A binder for this site on a class II aldolase/adducin family protein from Actinomycetes faced a mixed chemical problem. Helices rich in alanine, valine and methionine lay beside a glycine-containing loop, with glutamates and a lysine nearby. Nonpolar surface had to be covered without stranding charges or backbone groups that would otherwise be satisfied by water.

The target sequence was: MLYEKERQEVVDTCLFMVEENLVVGTAGNVSIRIGDHVVISPSGVDYATMTAKDVVVYDMAGNRVDGDLKPSSELPLHIAVYEATDAQAITHNHAYASTALGLLVDEIPPSHYYSAMFGGVVRVAPYAAFGTDELADNVAAALDGRTGALMKNHGAITIGPSLTKAVNLLPILEYICEIQLRAMSTGAPIALLDEEQMAEAVVGMASYGKQPERK

The starting design, a 65-residue minibinder, was: MTQKEAGKIFYDVLREYFGDDFNINTIFAMYIFMLERDFPLADKTPDEVRSKTRELIEEYKERRR

In silico complex, binder last:
Amino acid sequence: MLYEKERQEVVDTCLFMVEENLVVGTAGNVSIRIGDHVVISPSGVDYATMTAKDVVVYDMAGNRVDGDLKPSSELPLHIAVYEATDAQAITHNHAYASTALGLLVDEIPPSHYYSAMFGGVVRVAPYAAFGTDELADNVAAALDGRTGALMKNHGAITIGPSLTKAVNLLPILEYICEIQLRAMSTGAPIALLDEEQMAEAVVGMASYGKQPERK
Amino acid sequence: MTQKEAGKIFYDVLREYFGDDFNINTIFAMYIFMLERDFPLADKTPDEVRSKTRELIEEYKERRR
Repeated sequence: MLYEKERQEVVDTCLFMVEENLVVGTAGNVSIRIGDHVVISPSGVDYATMTAKDVVVYDMAGNRVDGDLKPSSELPLHIAVYEATDAQAITHNHAYASTALGLLVDEIPPSHYYSAMFGGVVRVAPYAAFGTDELADNVAAALDGRTGALMKNHGAITIGPSLTKAVNLLPILEYICEIQLRAMSTGAPIALLDEEQMAEAVVGMASYGKQPERK
Repeated sequence: MTQKEAGKIFYDVLREYFGDDFNINTIFAMYIFMLERDFPLADKTPDEVRSKTRELIEEYKERRR
């Protein structure tokens, strides 16, 4: 099996999204780029029973390289993102808070310092029909200088230099969307961090992994 | 040096360099570069924090289009 390790990573990520309640039905998709190949989740397969052999390999021109199942219907979006960014892995889902907040704002307000994990304020790509070049262009623009974006009336996307990096952003993205929604639902003024407070938080987060490896 | 003290220095260097172009996204962009580098602040002097911050800015400049 070509890229068996990477196919298993896609399976594990899809299952993670189910376990974290980030998937509605079979709507999400995940891929890894290896040179000119894309290892991508199949269309319409239940993530709870999916195996590595169900994951498929396509080239950057959209031709099948390995695997028997139909690829995700959003393969064109994945290819376009790989062409427009330095991404080596992509996750896409229709998570509730991410999708809901995208209906209300054009960017996630930087009310929480976890926004730093995306390289900038997370944008909401304008709506376009799935499977279109317009959607791909809007998402690529939203991902300029960012490792995540929301997709208006659609869902959310994360990217990274590895699938682990892209996946680790998923709970964070849903969290910052959820807290923003909960705060907005009260109608009360939302406390914001000023720039100096945000700089302090960023420095603190950058130092976070300097603890000894004991647990 | 405390995180608050280091954060203040980091903020001041960024503001000095970026001037009117400074905003919240400047801070977030530097965080990504901090993750790619060893940026431990715990036992640093103010001048060491300034120097590290300027190194991050230079890398950012090199990657800009």

All structures and effects on binding described here were computed, and none was measured. Each step mutated the best design so far, called the parent, and was compared with it.

The first step was Lys4Ile + Phe28His. The binder's Lys4 lay against target Glu200, while Phe28 covered target Pro110, Ser115, Ala116, Met198 and the Gly119 to Val121 loop. The predicted effect on binding was strongly unfavorable, and the parent stayed. No reliable pose emerged. Burying a polar imidazole on that largely nonpolar patch may have been costly, although Ile4 could also have contributed.

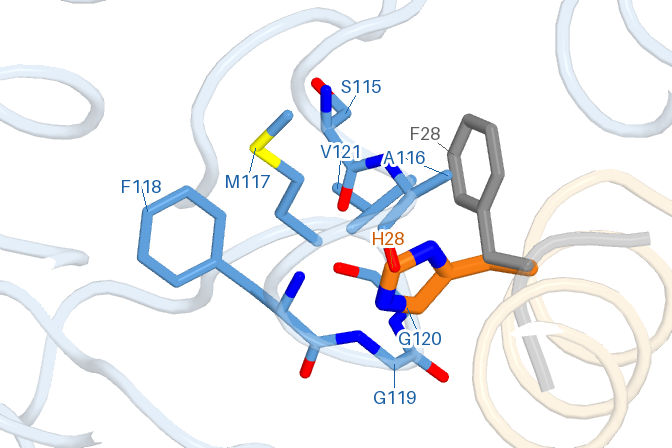
Phe28His, overlaid on the parent's pose near target Ser115 to Val121, with the old side chain gray, the new one orange and target residues blue. In every panel, a dashed line is a polar contact in that particular model; a bond that most other predictions lack is treated as absent in the text.

Next came Lys8Gln + Ile32Gln. Lys8 rested on target Glu196, and Ile32 on target Met117 and Gly119. The variant was predicted to engage the target more strongly and became the parent. Gln8 hydrogen-bonded to Glu196, whereas Gln32 only grazed Gly119, and the binder's Ile24 and Phe28 each lost some packing. The new hydrogen bond was a plausible source of the gain, but neither mutation was tested alone.

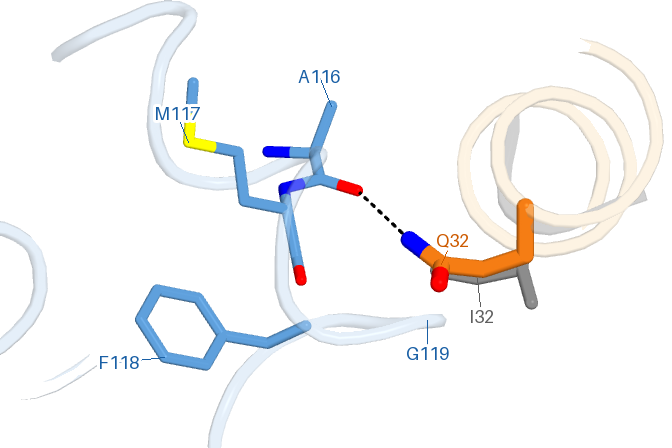
Ile32Gln beside target Ala116, Met117, Phe118 and Gly119.

Tyr11Ile + Asn25Leu replaced a ring lying on target Glu195 and Glu196 and an amide bonded to the backbone of target Val121. My read of the prediction was a large loss in affinity, so the parent was kept. The variant had no dependable pose. Both new side chains were pure hydrocarbon: leucine could not make the backbone hydrogen bond, and isoleucine offered the glutamates nothing polar.

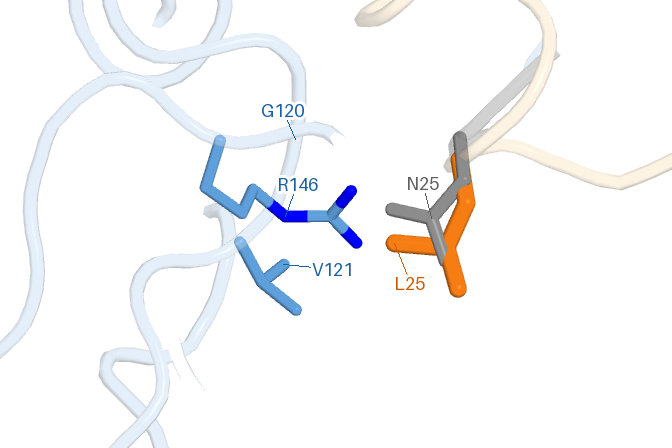
Asn25Leu near target Gly120, Val121 and Arg146.

In Gly7Arg + Tyr11Lys, the same tyrosine was changed along with a glycine that skimmed target Ala199, Glu200 and Val203. Computed binding came out far weaker, and the pair was dropped. No convincing complex formed, despite adding positive charges near glutamates. Arginine may have lacked room where glycine had let the helices approach, or the tyrosine ring may have been missed.

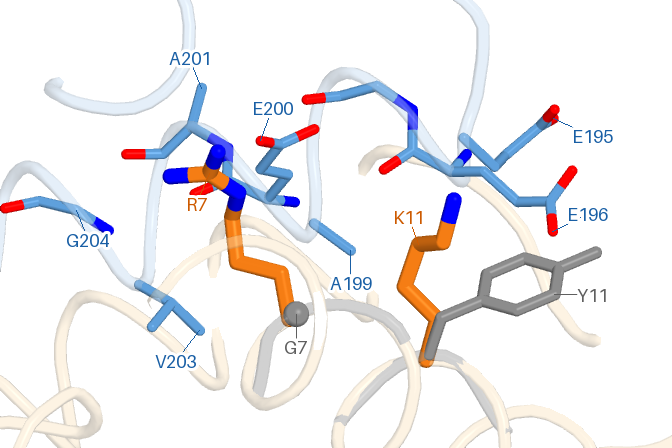
Gly7Arg + Tyr11Lys, overlaid on the parent's pose near target Glu195, Glu196, Ala199, Glu200 and Val203.

Gln3Arg + Asp38Tyr altered two polar contacts. Gln3 hydrogen-bonded to the backbone of target Glu200 and lay on Gly204, while Asp38 formed a salt bridge with target Lys210. The pair was expected to weaken binding greatly and was rejected. Its placement was uncertain. Tyrosine removed the salt bridge's negative charge, and arginine may have been too long to reproduce glutamine's hydrogen bond.

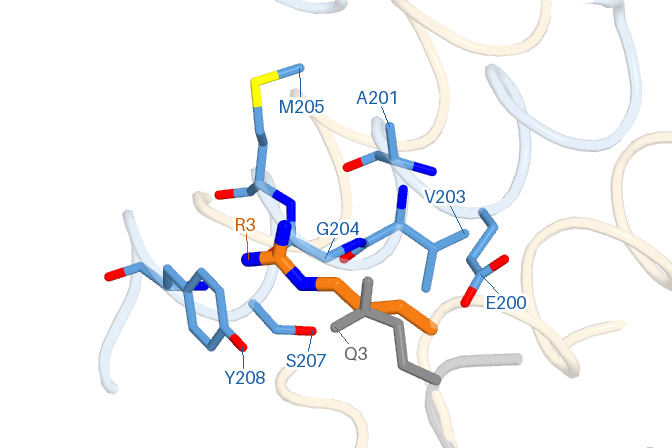
Gln3Arg, overlaid on the parent's pose near target Glu200, Val203, Gly204 and Ser207.

Tyr31Ile changed a ring on the binder's second helix that spanned target Ala116, Met117, Val202, Met205 and Ala206. The computational call was strongly unfavorable, and tyrosine was retained. No trustworthy pose remained, and here a single mutation was responsible. Hydrophobicity alone was evidently insufficient; the shorter, branched isoleucine probably could not bridge the two stretches of target that the ring had joined.

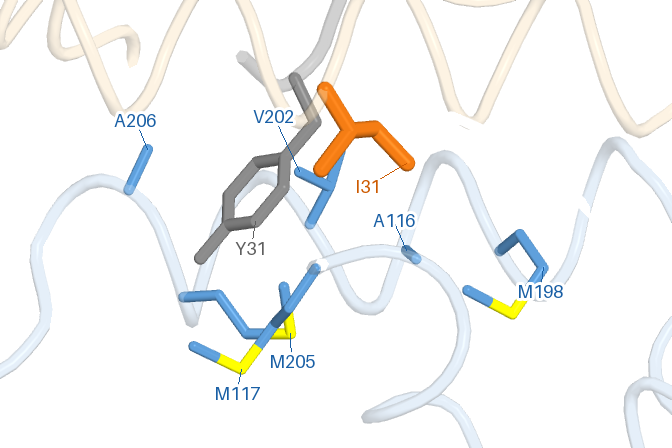
Tyr31Ile among target Ala116, Met117, Val202, Met205 and Ala206.

For Ile24Phe + Gln32Val, the old isoleucine sat on target Pro110 and Met198, and the glutamine brushed target Gly119. The variant engaged the modelled target less strongly and was set aside. Phe24 kept both contacts and added target Asp194 and Glu195, Val32 made only glancing contacts, and binder Asn25 gained a hydrogen bond to target Arg146. These additions did not explain the decline, though crowding acidic groups with a nonpolar ring may have carried a cost.

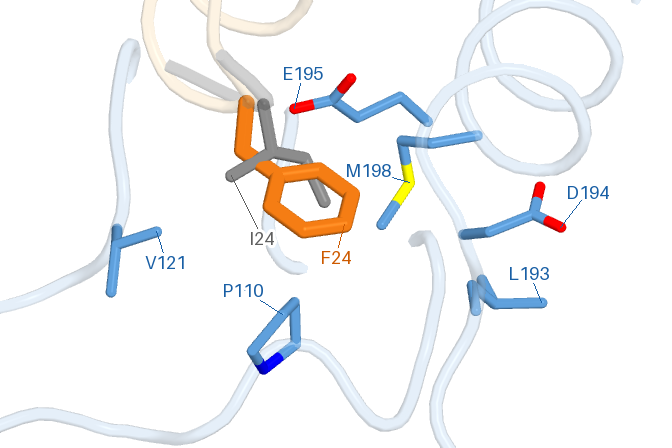
Ile24Phe near target Pro110, Asp194, Glu195 and Met198.

Tyr11Thr + Asn23Asp revisited the tyrosine on target Glu195 and Glu196, together with a loop asparagine at the fringe of Glu195. The prediction read as a loss in affinity, leaving the parent in place. Both new residues touched the target only lightly. Binder Arg15 gained a salt bridge to Glu196, but Gln3 and Gln8 lost their hydrogen bonds and Phe10 left target Val202. The tyrosine may have steadied the first helix, though Asp23 also brought a like charge near Glu195.

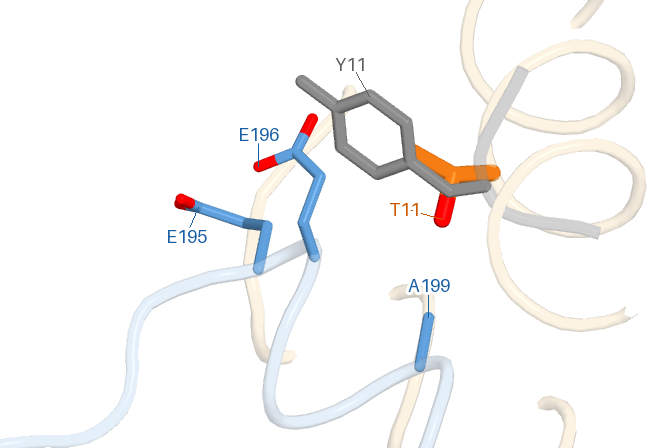
Tyr11Thr beside target Glu195, Glu196 and Ala199.

Phe10Tyr + Ile24Ser changed the ring covering target Ala199, Val202 and Val203 and the isoleucine on target Pro110 and Met198. Predicted binding came out weaker, and neither mutation was kept. Tyr10 preserved the ring's contacts, but Ser24 reached only Met198. Binder Phe28 traded target Gly119 and Val121 for Pro110 and Val202, and Asn25 bonded to target Arg146. Lost nonpolar coverage at position 24 was one possible cause, and a poorly accommodated Tyr10 hydroxyl another.

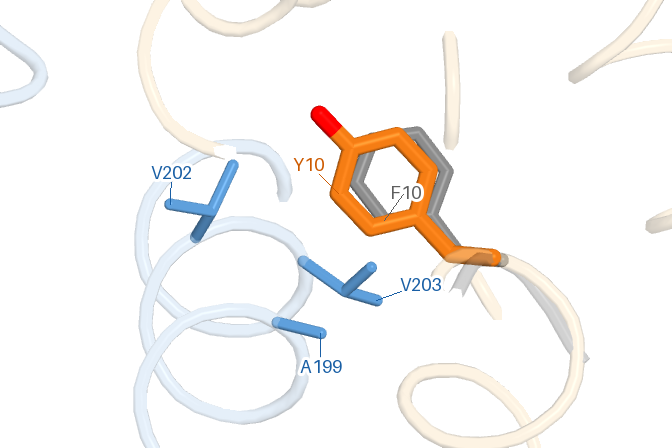
Phe10Tyr against target Ala199, Val202 and Val203.

Ile24Val trimmed one carbon from that same side chain on target Pro110 and Met198. It was expected to weaken binding sharply, so isoleucine stayed. The complex could not be modelled with confidence. A close fit seemed to matter, but size alone could not explain the severity, since the variant carrying the smaller serine had suffered less.

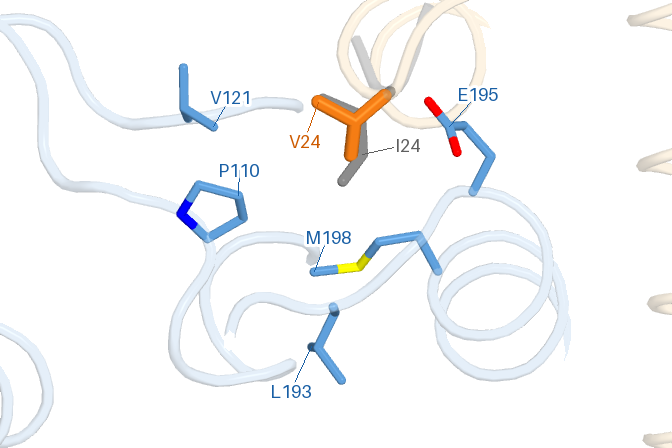
Ile24Val near target Pro110, Val121 and Met198.

Ala29His + Gln32Glu involved two residues that just reached target Gly119. The computed verdict was strongly unfavorable, and the parent stood. No credible pose was found. Histidine may have crowded the loop, while glutamate, which lacks glutamine's hydrogen-bond donor, may have been repelled by the target's backbone carbonyls.

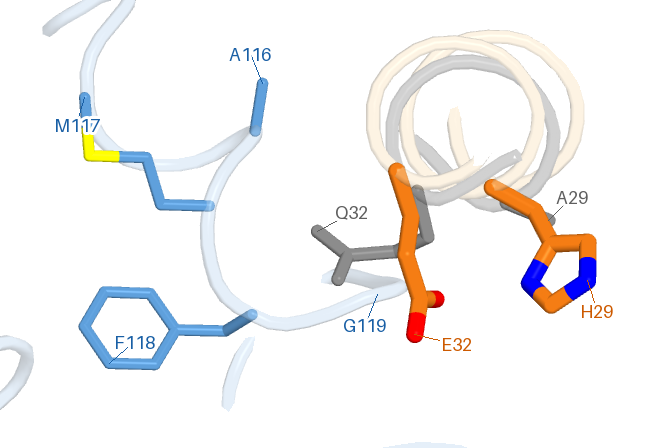
Ala29His + Gln32Glu beside target Ala116 to Gly119.

Pro40Gly changed a binder loop residue then resting on target Ser207. The variant was predicted to engage the target more strongly and became the parent. Gly40 only skirted target Ala206, Ser207 and Lys210, and binder Phe28 lost contact with target Gly119. The contacts did not account for the gain; releasing proline's backbone constraint perhaps let the loop settle more comfortably.

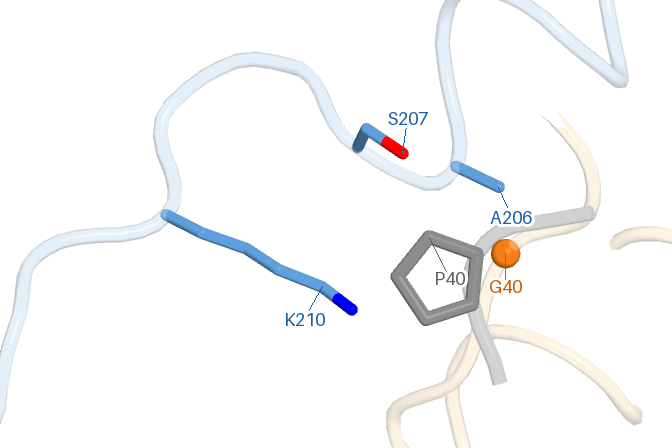
Pro40Gly near target Ala206, Ser207 and Lys210.

Phe28Met + Ala42Ile followed. The ring covered target Ser115, Ala116, Gly120, Val121 and Met198, while the alanine scarcely reached target Val203 and Ser207. I read the prediction as a gain in affinity, and both mutations were carried forward. Met28 kept the ring's partners, Ile42 packed against Val203 and Ser207, and binder Gln32 now hydrogen-bonded to the backbone of target Ala116 and Met117. Flexible methionine may have let the helix settle while isoleucine filled a gap, but their contributions were not separated.

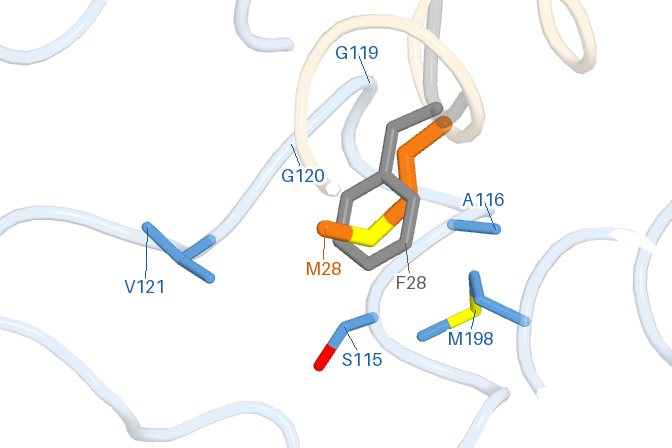
Phe28Met among target Ser115, Ala116, Gly120, Val121 and Met198.

Leu35Met + Asp38Gly changed a leucine with no persistent target contact and the aspartate paired with target Lys210. Modelled binding came out about equal, so the parent was retained. Met35 reached target Ala206, while Gly38 gave up the salt bridge. Either the new packing offset that loss or the bridge was worth little, as is common for exposed ion pairs.

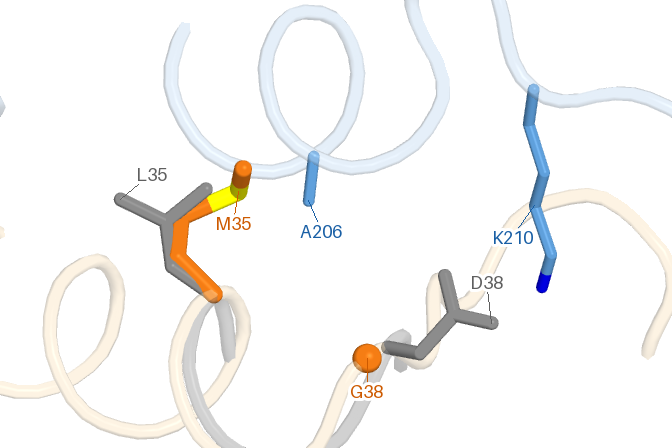
Leu35Met + Asp38Gly near target Ala206 and Lys210.

In Phe18Leu + Phe39Ile, the first ring made no lasting target contact and the second grazed target Ala206. The pair was expected to improve binding and was adopted. Leu18 remained off the interface, and Ile39 only brushed Ala206 and target Lys210. Binder Tyr11 regained contact with target Ala199, while Ile27 and Met34 left target Val202. With no clear explanation at the interface, repacking within the binder was a possibility.

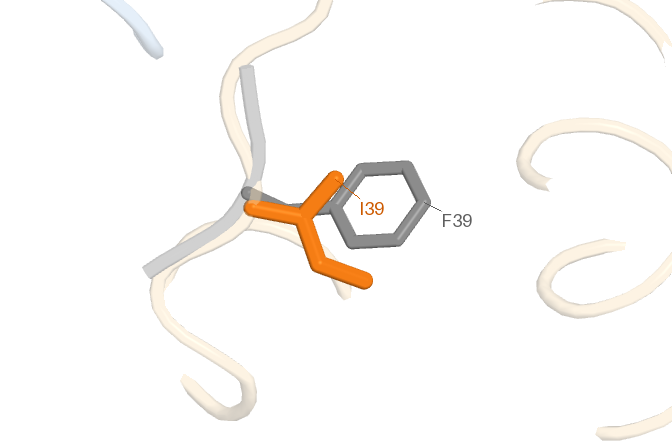
Phe39Ile, with no target residue close enough to be drawn.

Phe10Asn + Asn25Asp replaced the ring on target Ala199, Val202 and Val203 and the amide bonded to the backbone of target Val121. The predicted effect was strongly unfavorable, and both were discarded. No well-defined pose emerged. Asparagine was probably a poor cover for the nonpolar patch, and aspartate, like leucine earlier, had no side-chain donor to offer the backbone.

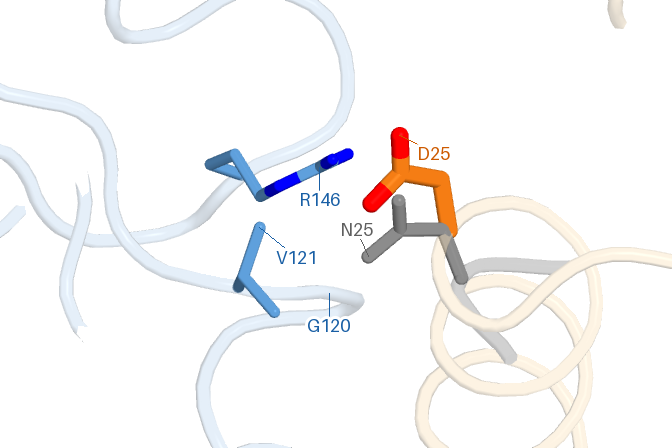
Asn25Asp, overlaid on the parent's pose near target Gly120, Val121 and Arg146.

Ile24Val + Arg64Asn paired the isoleucine, now on target Pro110, Asp194 and Met198, with a third-helix arginine that had no steady target contact. The variant was predicted to engage the target far less strongly and was not kept. The pose shifted: Val24 lay on target Glu195, Met198 and Ala199, and binder Gln3 moved its hydrogen bonding from target Glu200 to Gly204 and Ser207. Because Asn64 stayed clear of the target and valine alone had already fared badly, Val24 was the likelier cause.

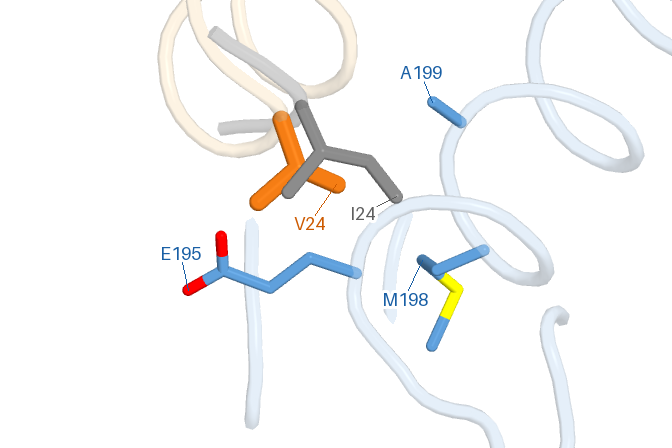
Ile24Val near target Glu195, Met198 and Ala199, with the parent overlaid on the variant's pose.

Glu62Ala changed a third-helix residue that lacked any consistent target contact. My read of the prediction was no real difference in affinity, and the parent remained. Ala62 was likewise off the interface, and alanine generally suits a helix, so there was probably little to disturb.

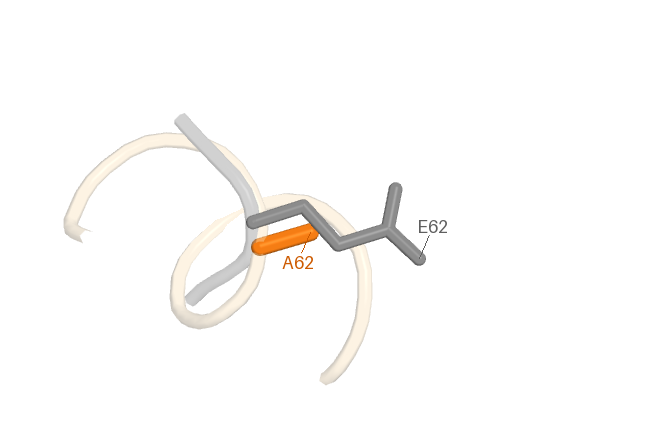
Glu62Ala, with no target residue close enough to be drawn.

The best design overall carried Lys8Gln + Phe18Leu + Phe28Met + Ile32Gln + Phe39Ile + Pro40Gly + Ala42Ile. Its interface was confidently modelled, and it was predicted to bind far better than the starting design.

Its sequence was: MTQKEAGQIFYDVLREYLGDDFNINTIMAMYQFMLERDIGLIDKTPDEVRSKTRELIEEYKERRR

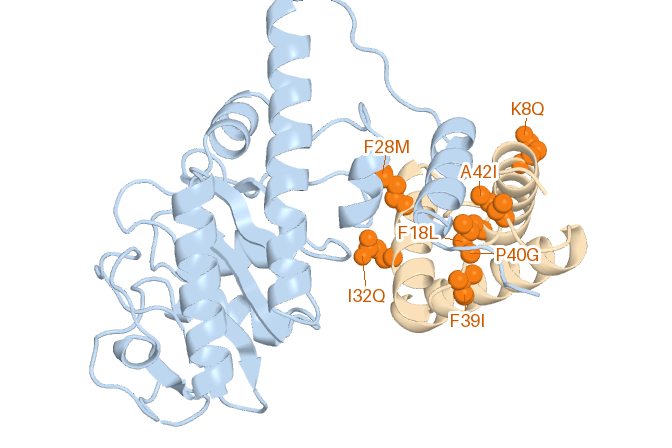
The final complex, with the target pale blue, the binder pale orange and side chains that differ from the start shown as orange spheres.

The predictions favored a closely fitted, largely nonpolar center. The clearest cases, each tested alone, were binder Tyr31 spanning target Ala116, Met117, Val202, Met205 and Ala206, and binder Ile24 on target Pro110 and Met198. Paired mutations also supported a ring at binder position 10 over target Ala199, Val202 and Val203, tyrosine at 11 along target Glu195 and Glu196, methionine at 28 against the glycine loop, and isoleucine at 42 on target Val203.

Around that center, the favored designs used neutral amides: binder Gln3, Asn25 and Gln32 bonded to target backbone, and Gln8 to target Glu196. Glycine was preferred to proline at binder position 40, while the salt bridge to target Lys210 appeared negotiable. The predictions argued against shortening binder Ile24 or Tyr31 and, less certainly because mutations came in pairs, against polar replacements at 10 or 28, bulk at 7 or 29, and acids facing the target's backbone at 25 or 32.